# Substitutions in a minibinder designed against proteasome regulatory subunit p27

The starting design is a 65-residue minibinder that rests two helices and a short C-terminal strand against the probable 26S proteasome regulatory subunit p27 from Debaryomycetaceae. All structures and binding effects here are computational predictions, and none comes from experiment.

Target sequence: MTTDFDGFAGVMRTLNLDPDKFPSYSGDFNALNYRQLAAVKSDIETQLSALFDMLTNNFAADMSTPLVTEDGFPRNDIDVVSIRLVRVRIVMLKNDLKAVLELLEEKLQQQFSGPTQSAPAPVAAPVPVEQLVPFAVVTEMADESPAKKAGLQLHDKIVYFDDINAANHNRLQAIAGHLRSRQDQEVQVLVLREGEKVRLQLVPSDNWSGNGLLGCRLVPL

Starting binder sequence: SLLKQALSYLVLAENEKEFEKIYKKGLKELIENGASEKELEYFYFIFKEFKKYLKYIEERNSKYF

Here is the predicted structure of the unmutated complex.
């Protein structure tokens, strides 16, 4: 194929489609206002619709079609490479859409004037089965941060964060809510560091020179 | 073809360590079997594209606290 040197763009050109209609989003969505975010959302939804149609109509596949045999070898009866190139773009756009939707929801919540209050819920029991299963890894650490002061280090693997574990962290969203509810209060964290268990006590705080309540970036495992 | 086989293994790699190993092995096999400069360039381009994807997924799934 004359277009196979261009990857995804090559797949588009082979199907007689304009690759410029399928842009990548490299900018910080946090810098966009509500109207700009809504426009990006609409653009992403249009692209996703077209890409899903392409999988079905041009490659006779979907996101779940097996690409390997039962023995674990790549299939030779379908175009595995092209399907993966399209699926990769779909996954990237779905993640972009999720980020845009989270920001749109956040902006709408900030517009509501009345506070919503609820009675404290009973404390749920920990889920014991996830005590030693790491669910996140530390990939960034700010200087002078609450996380660094508590002894958290780059590449630490989080096993639990109080009662948050591999089974209930909800793509790390549970941590954000927990930190806000426990601001200036001690939180117990278990990490695996070089194969050893390390118990840390963190105090989430905004009383430091950087951003965030901990000053670290976590990547889910 | 050998190129398509090498590409299939490459794009199906599950993690970055495995991805790098598959690229190096596939590249060696392609060179030893006389792959053209254009074929080697394409193999490298797909490697770079999927490496960007793996990093993108890591960045988008991460959260700053």
């Amino acid at each position: 194929m004359t277009t196979d040197f261009d990857g995804f763009a090559g797949v588009m050109r082979t199907l007689n489609l304009d690759p410029d209609k399928f842009p990548s989003y490299s900018g910080d969505f946090n810098a966009l206002n509500y109207r700009q975010l809504a426009a990006v959302k609409s653009d992403i939804e249009t692209q996703l619709s077209a890409l899903f149609d392409m999988l079905t109509n041009n490659f006779a596949a979907d996101m779940s079609t097996p690409l390997v045999t039962e023995d674990g070898f790549p299939r030779n009866d379908i175009d595995v490479v092209s399907i993966r190139l399209v699926r990769v773009r779909i996954v990237m756009l779905k993640n972009d859409l999720k980020a845009v939707l989270e920001l749109l929801e956040e902006k709408l919540q900030q517009q509501f004037s009345g506070p919503t209050q609820s009675a404290p819920a009973p404390v749920a029991a920990p889920v014991p089965v996830e005590q030693l299963v790491p669910f996140a890894v530390v990939t960034e650490m700010a200087d002078e941060s609450p996380a660094k002061k508590a002894g958290l280090q780059l590449h630490d693997k989080i096993v639990y964060f109080d009662d948050i574990n591999a089974a209930n962290h909800n793509r790390l969203q549970a941590i954000a809510g927990h930190l806000r509810s426990r601001q200036d209060q001690e939180v117990q964290v278990l990490v695996l560091r070089e194969g050893e268990k390390v118990r840390l006590q963190l105090v989430p705080s905004d009383n430091w020179s950087g951003n965030g309540l901990l000053g670290c970036r976590l990547v889910p495992l | 073809s050998l190129l398509k086989q090498a590409l299939s293994y490459l794009v199906l790699a599950e993690n970055e360590k495995e991805f790098e190993k598959i690229y190096k092995k596939g590249l060696k096999e392609l060179i030893e079997n006389g792959a053209s400069e254009k074929e080697l360039e394409y193999f490298y381009f797909i490697f770079k594209e999927f490496k960007k994807y793996l990093k993108y997924i890591e960045e988008r799934n991460s959260k700053y606290f």

On the binder's first helix, S8, Y9, V11 and L12 cover a target patch that includes L67, P74, V80, V81 and R84. On its third helix, Y42 and F45 reach the target's N-terminal segment, while F50, Y53 and Y56 follow the target helix bearing L85, V88 and M92. Binder K63 to F65 pair with the target backbone from L214 to L218, and the F65 ring sits among target L172, I175, A176 and L179.

Each mutant is built from and compared with the template, meaning the best design so far.

## 1. Positions 12, 58 and 61

Changing L to N at position 12, E to D at 58 and N to E at 61 is expected to hurt. No reliable binding pose emerges. In the template, binder L12 fits among target L67, P74, V80 and R84, while binder E58 and N61 touch target V219 and P220. A polar asparagine plausibly suits the largely nonpolar L12 site poorly, though any of the substitutions could contribute.

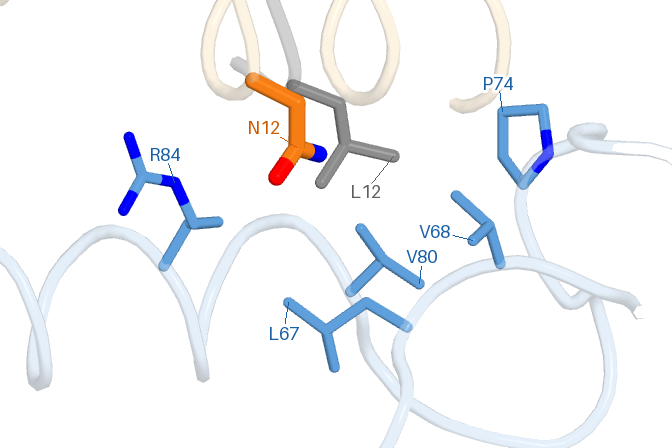
L to N at position 12, overlaid on the template's pose near target L67, P74, V80 and R84, with the old side chain gray, the new one orange and target residues blue. Each close-up shows one of several predicted models, with close polar atoms joined by dashes; the text follows the consensus of the predictions, so the two can differ.

## 2. Positions 7 and 64

With L to F at position 7 and Y to K at 64, predicted affinity decreases. The mutant cannot be placed with confidence. Binder L7 only grazes target V81, whereas binder Y64 lies along target G215 to R217 and hydrogen-bonds to the N211 backbone. Lysine removes the ring and may bring a positive charge near R217, a possible but untested cause.

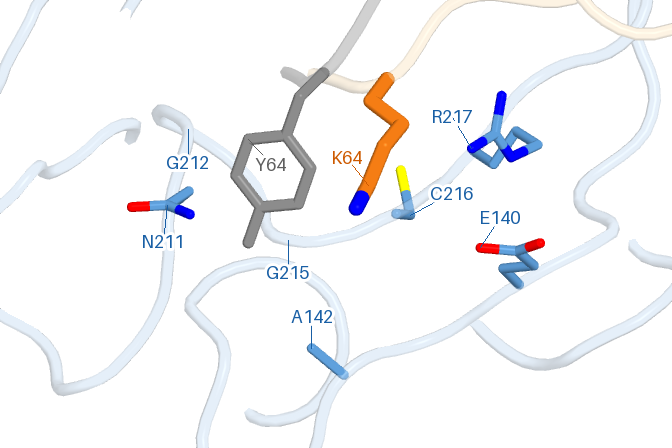
Y to K at position 64, with target E140, N211, C216 and R217.

## 3. Positions 11, 56 and 64

Together, V to D at position 11, Y to F at 56 and Y to W at 64 are expected to hurt. The pose is again uncertain. Aspartate puts a charge where binder V11 meets target V81 and R84. The other substitutions remove hydroxyls from tyrosines that hydrogen-bond to target M92 and D96 (binder Y56) and N211 (binder Y64). Their effects cannot be separated.

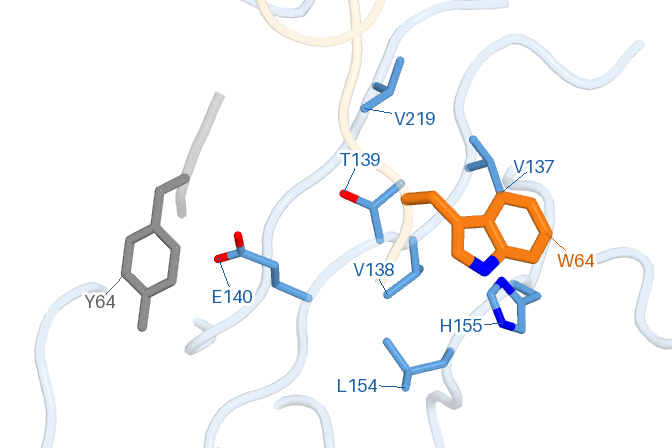
Y to W at position 64, overlaid on the template's pose, with target V137 to E140, L154, H155 and V219.

## 4. Positions 38 and 45

Predicted affinity increases with K to E at position 38 and F to K at 45. Position 38 has no persistent target contact in either form, and binder K45 only brushes target D6, against which the phenylalanine rested. Nearby, binder E49 gains hydrogen bonds to the backbone of target G7 and F8, and binder K52 forms a salt bridge with target D4. This firmer polar hold on the N-terminal segment may outweigh lost contacts with target Q173 and P220. The mutant becomes the template.

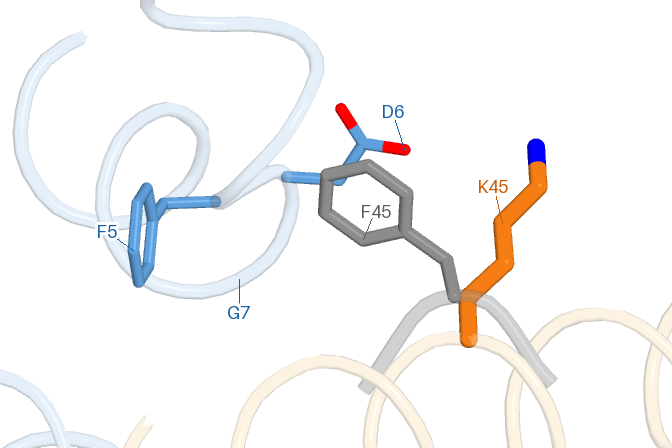
F to K at position 45, beside target F5, D6 and G7.

## 5. Positions 50 and 63

The pairing of F to M at position 50 with K to Y at 63 is expected to hurt. Binder F50 spans target R84, L85 and V88, but methionine reaches only L85. Binder Y63 keeps the backbone pairing with target L218 and adds contact with P220. Reduced coverage of the target helix is a plausible cause, along with the loss of binder E49's hydrogen bonds to target D6 and F8.

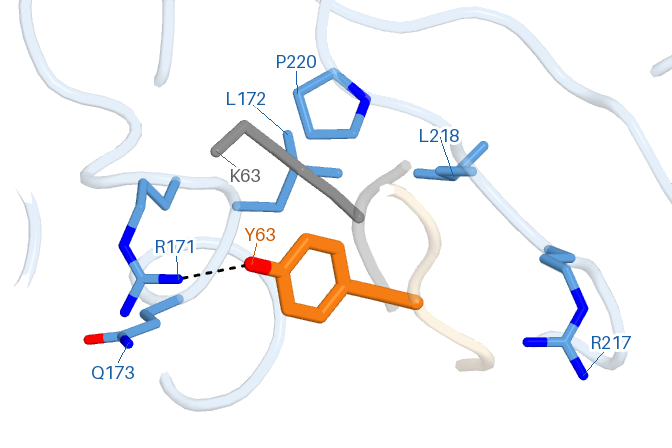
K to Y at position 63, near target L172, L218 and P220.

## 6. Position 62

S to P at position 62 leaves predicted affinity about the same. Proline preserves this loop residue's contacts with target R217 and V219 but gives up the hydrogen bond to R217, which therefore seems dispensable. Binder E59 gains contact with target R171 as some N-terminal contacts lapse. The template retains serine.

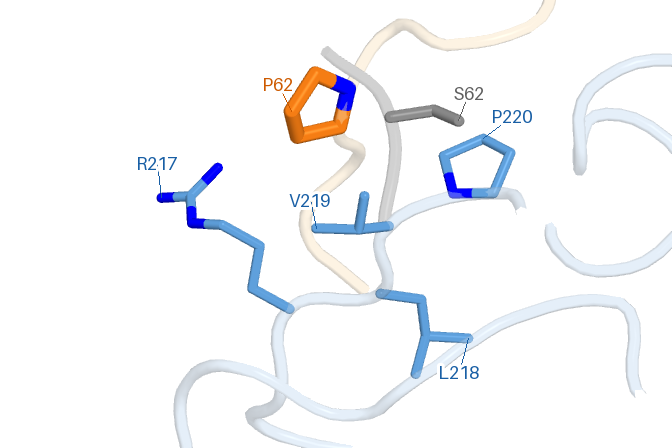
S to P at position 62, alongside target R217 to P220.

## 7. Position 53

Y to W at position 53 is expected to help. Both rings lie against target V88, V91 and M92, so the gain involves no new partner. The larger indole probably covers this hydrophobic stretch of helix more fully. W53 is carried into the template.

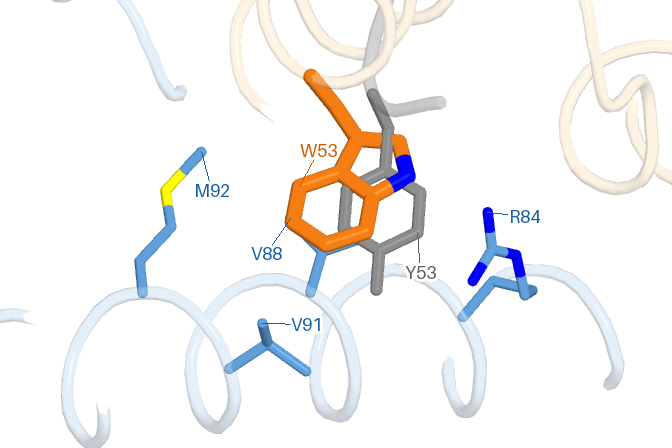
Y to W at position 53, facing target V88, V91 and M92.

## 8. Positions 16, 45 and 53

On changing E to K at position 16, K to F at 45 and W to Y at 53, predicted affinity decreases sharply. Position 16 has no lasting contact either way. Binder F45 now meets target G7 and V11, while binder E49 loses its hold on target F5, D6 and G7. Undoing the beneficial tryptophan likely accounts for part of the decline, and the disturbed N-terminal contacts may add to it.

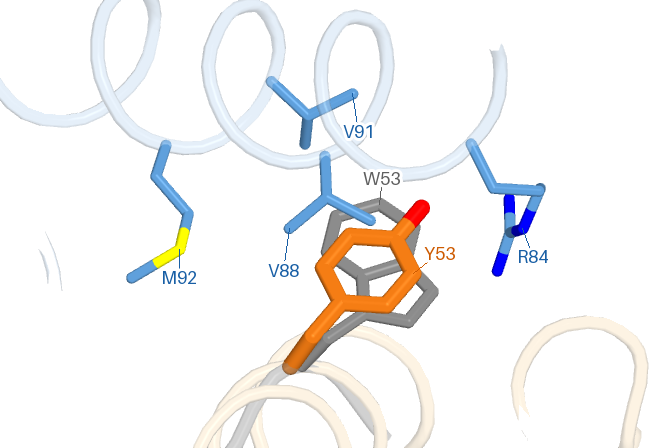
W to Y at position 53, with the template overlaid on the mutant's pose near target V88, V91 and M92.

## 9. Positions 8 and 49

S to N at position 8, combined with E to D at 49, is expected to hurt considerably. The pose shifts. Binder N8 adds contact with target V80 and a hydrogen bond to the R75 backbone. However, binder D49 lacks the glutamate's bonds to the backbone of target D6 to F8 and only skims target V11 and T14. Binder K52 also loses its salt bridge to target D4, suggesting that release of the N-terminal segment is costly.

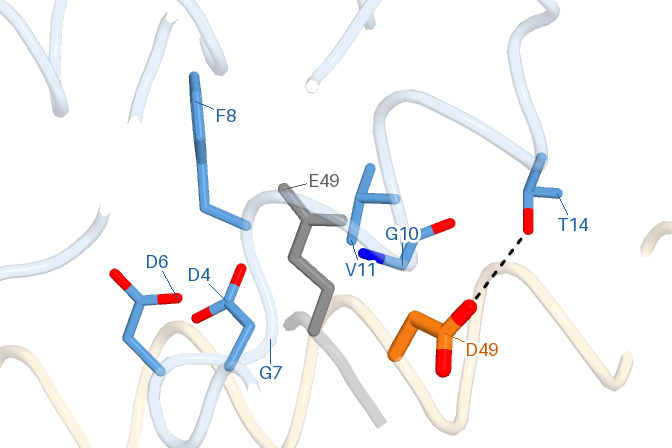
E to D at position 49, with target D6, G7, F8, V11 and T14.

## 10. Positions 8, 47 and 49

With S to N at position 8, F to Y at 47 and E to D at 49, predicted affinity increases greatly. Here binder D49 hydrogen-bonds to the backbone of target D6 and G7, despite the like charge of D6. Binder K52 trades its salt bridge for a bond to the target D4 backbone, and both K52 and binder W53 gain contact with target F5. Binder N8 touches target P74 and V80.

Only Y47 distinguishes this mutant from mutant 9, so it is decisive in this combination. It makes no steady contact with the target, and its effect is presumably indirect. All three substitutions enter the template.

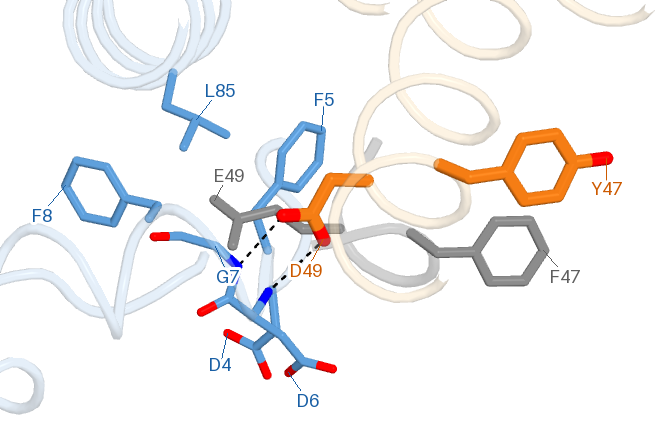
E to D at position 49 and F to Y at 47, with target D4 to F8 and L85.

## 11. Positions 11, 63 and 64

A large decrease in predicted affinity follows V to D at position 11, K to R at 63 and Y to S at 64. No dependable pose is found. Serine strips away the ring lying along target G215 to R217, and aspartate again replaces the valine beside target V81. Either could be responsible, and the arginine's role is unresolved.

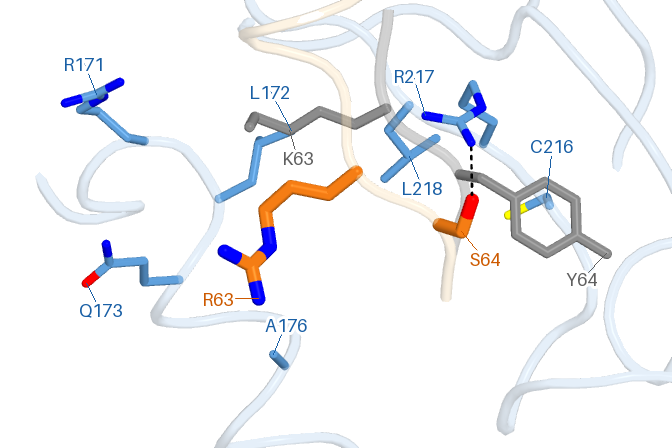
K to R at position 63 and Y to S at 64, near target L172 and C216 to L218.

## 12. Position 45

K to N at position 45 is expected neither to help nor to hurt. Asparagine contacts target D6 just as lysine does, so a positive charge appears unnecessary here. K45 stays in the template.

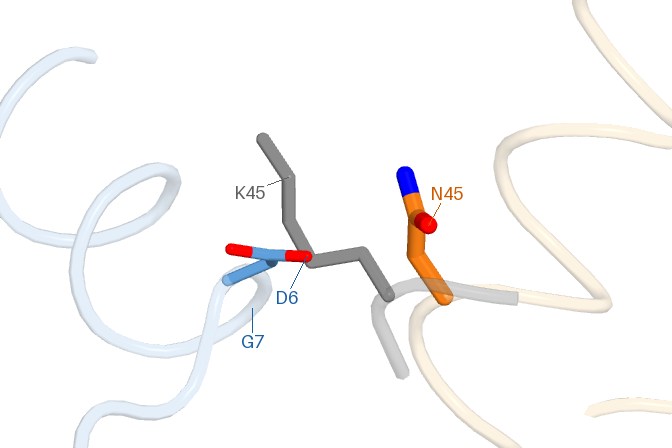
K to N at position 45, next to target D6 and G7.

## 13. Position 11

V to L at position 11 is expected to hurt severely. This substitution alone leaves the binder without a credible pose. Binder V11 sits against target V81 and R84, and its backbone hydrogen-bonds to R84. Because leucine is also hydrophobic, the site seems to select for size and shape, a view compatible with the poor results of both mutants carrying aspartate here.

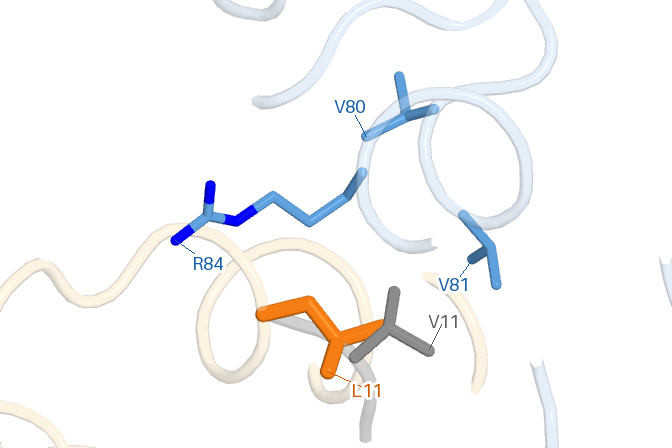
V to L at position 11, against target V80, V81 and R84.

## 14. Positions 4 and 56

Predicted affinity decreases markedly with K to R at position 4 and Y to R at 56. Binder R4 adds hydrogen bonds to the backbone of target N76 and I78. Binder R56 keeps contact with target M92 but exchanges the tyrosine's partners M1 and N95 for a salt bridge to D4 and a hydrogen bond to S24. Meanwhile, binder W53 loses target V91. The added polar bonds may not compensate for poorer aromatic packing.

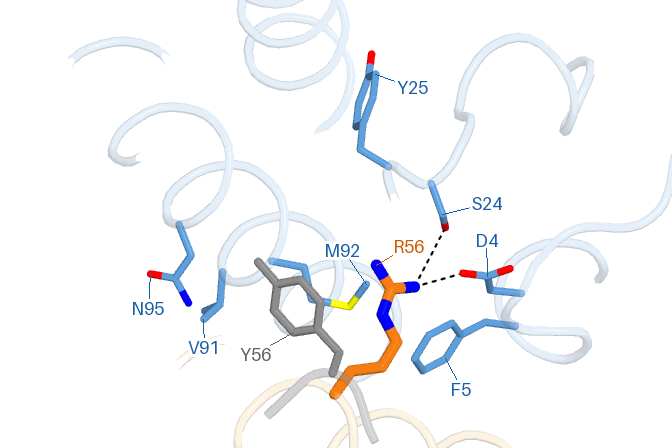
Y to R at position 56, among target D4, S24, M92 and N95.

## 15. Positions 49, 63 and 65

The combination of D to E at position 49, K to Y at 63 and F to Q at 65 is expected to hurt substantially. Binder Q65 still pairs with the target backbone but loses the phenylalanine's contacts with target L172, I175 and L218, probably leaving the hydrophobic pocket underfilled. Binder Y63 keeps the lysine's contacts. Binder residues 49, 52 and 53 all lose target F5, offering another possible cause.

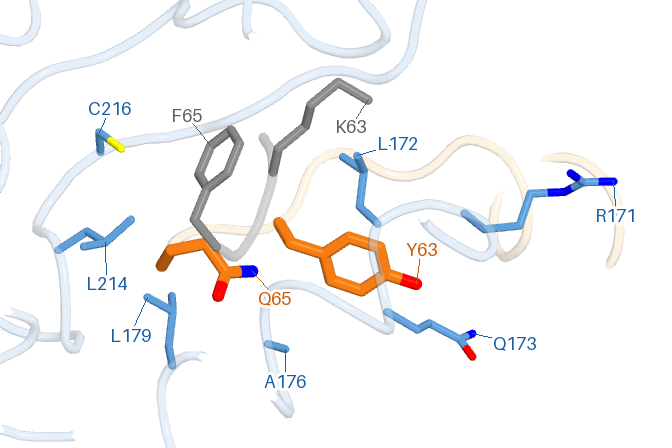
F to Q at position 65 and K to Y at 63, with target L172, A176, L179, L214 and C216.

## 16. Positions 50 and 52

When F to V at position 50 accompanies K to Y at 52, predicted affinity decreases steeply. Valine makes no steady contact where the ring reached target R84 and L85. Binder Y52 touches target F5 and M92 but lacks the lysine's bond to the D4 backbone. As in mutant 5, a smaller side chain at position 50 covers less of the target, although neither mutant isolates that effect.

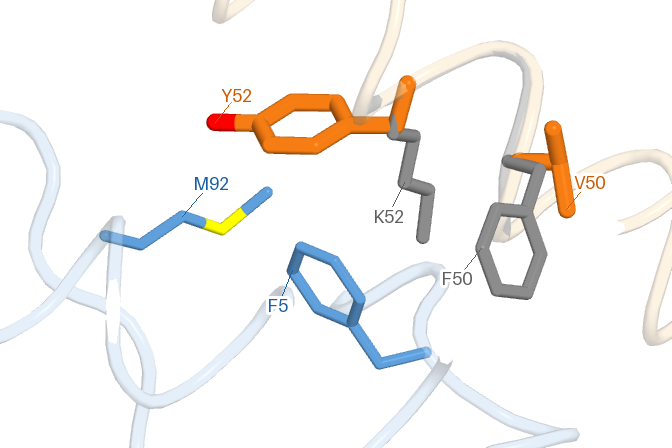
K to Y at position 52 and F to V at 50, with the template overlaid on the mutant's pose near target F5 and M92.

## 17. Position 49

D to K at position 49 is expected to hurt greatly. Lysine turns toward target P19 and L85, abandoning the backbone of D6 and G7, and binder K45 and K52 lose N-terminal contacts too. Although target D6 is acidic, what seems to matter is accepting hydrogen bonds from backbone amides, which a lysine side chain cannot do.

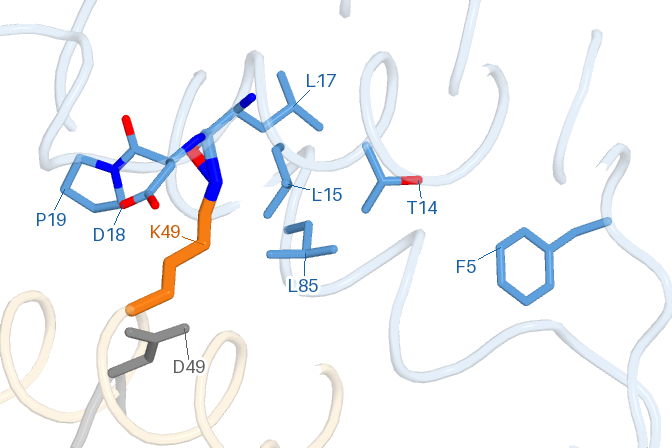
D to K at position 49, with target F5, P19 and L85.

## 18. Positions 49 and 60

D to E at position 49 with R to D at 60 produces a large decrease in predicted affinity. Binder D60 forms a salt bridge with target R84, where the arginine had no stable contact. Binder E49 keeps target F5 but makes no backbone hydrogen bonds, while binder K52 loses target D4 and F5 and binder W53 loses V91. Glutamate made such bonds in earlier templates, so its fit probably depends on the surrounding sequence.

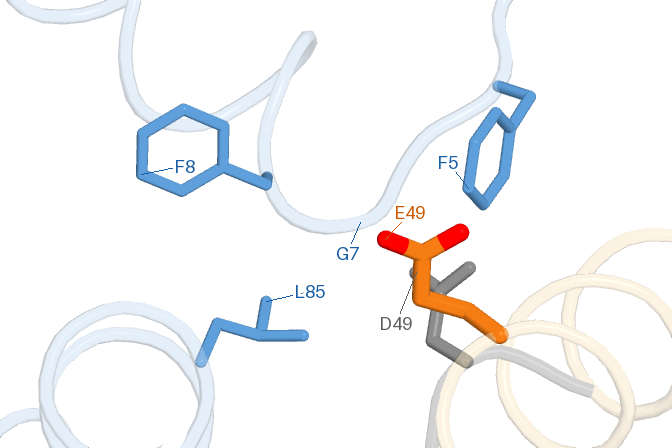
D to E at position 49, with the template overlaid on the mutant's pose near target F5, G7, F8 and L85.

## Final design and target preferences

Mutant 10 is the best design overall, with a confidently modelled interface and much higher predicted affinity than the start. It carries S to N at position 8, K to E at 38, F to K at 45, F to Y at 47, E to D at 49 and Y to W at 53.

Final binder sequence: SLLKQALNYLVLAENEKEFEKIYKKGLKELIENGASEEELEYFYKIYKDFKKWLKYIEERNSKYF

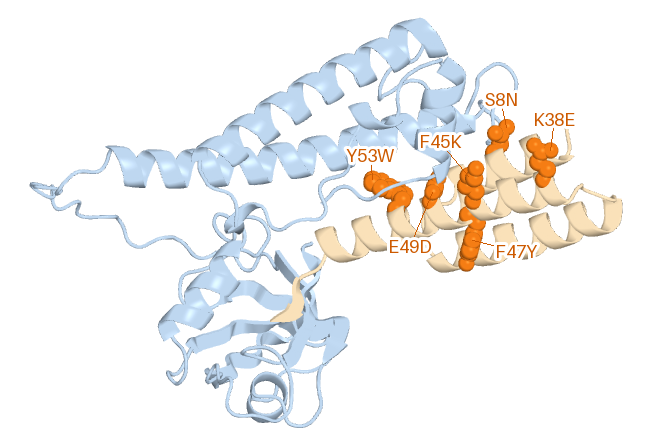
The final complex, with the target pale blue, the binder pale orange and side chains that differ from the start shown as orange spheres.

The predictions favor a binder that combines close hydrophobic packing with a polar hold on the target's N-terminal backbone. That hold calls for a hydrogen-bond acceptor at binder position 49, best seen as aspartate together with Y47, supported by K52. Lysine or asparagine serves at position 45. Against the target's helices, compact valine is preferred at binder position 11 and tryptophan at 53.

Evidence from combined substitutions also supports keeping binder L12 in its nonpolar patch, aromatic F50 and Y56 along the target helix, Y64 beside the paired strand and F65 in the hydrophobic pocket. The predictions argue against leucine at position 11, lysine at 49, and smaller or more polar replacements for the aromatic anchors. They also disfavor gaining a salt bridge at the expense of ring packing or the hydrogen bonds to the target's N-terminal backbone.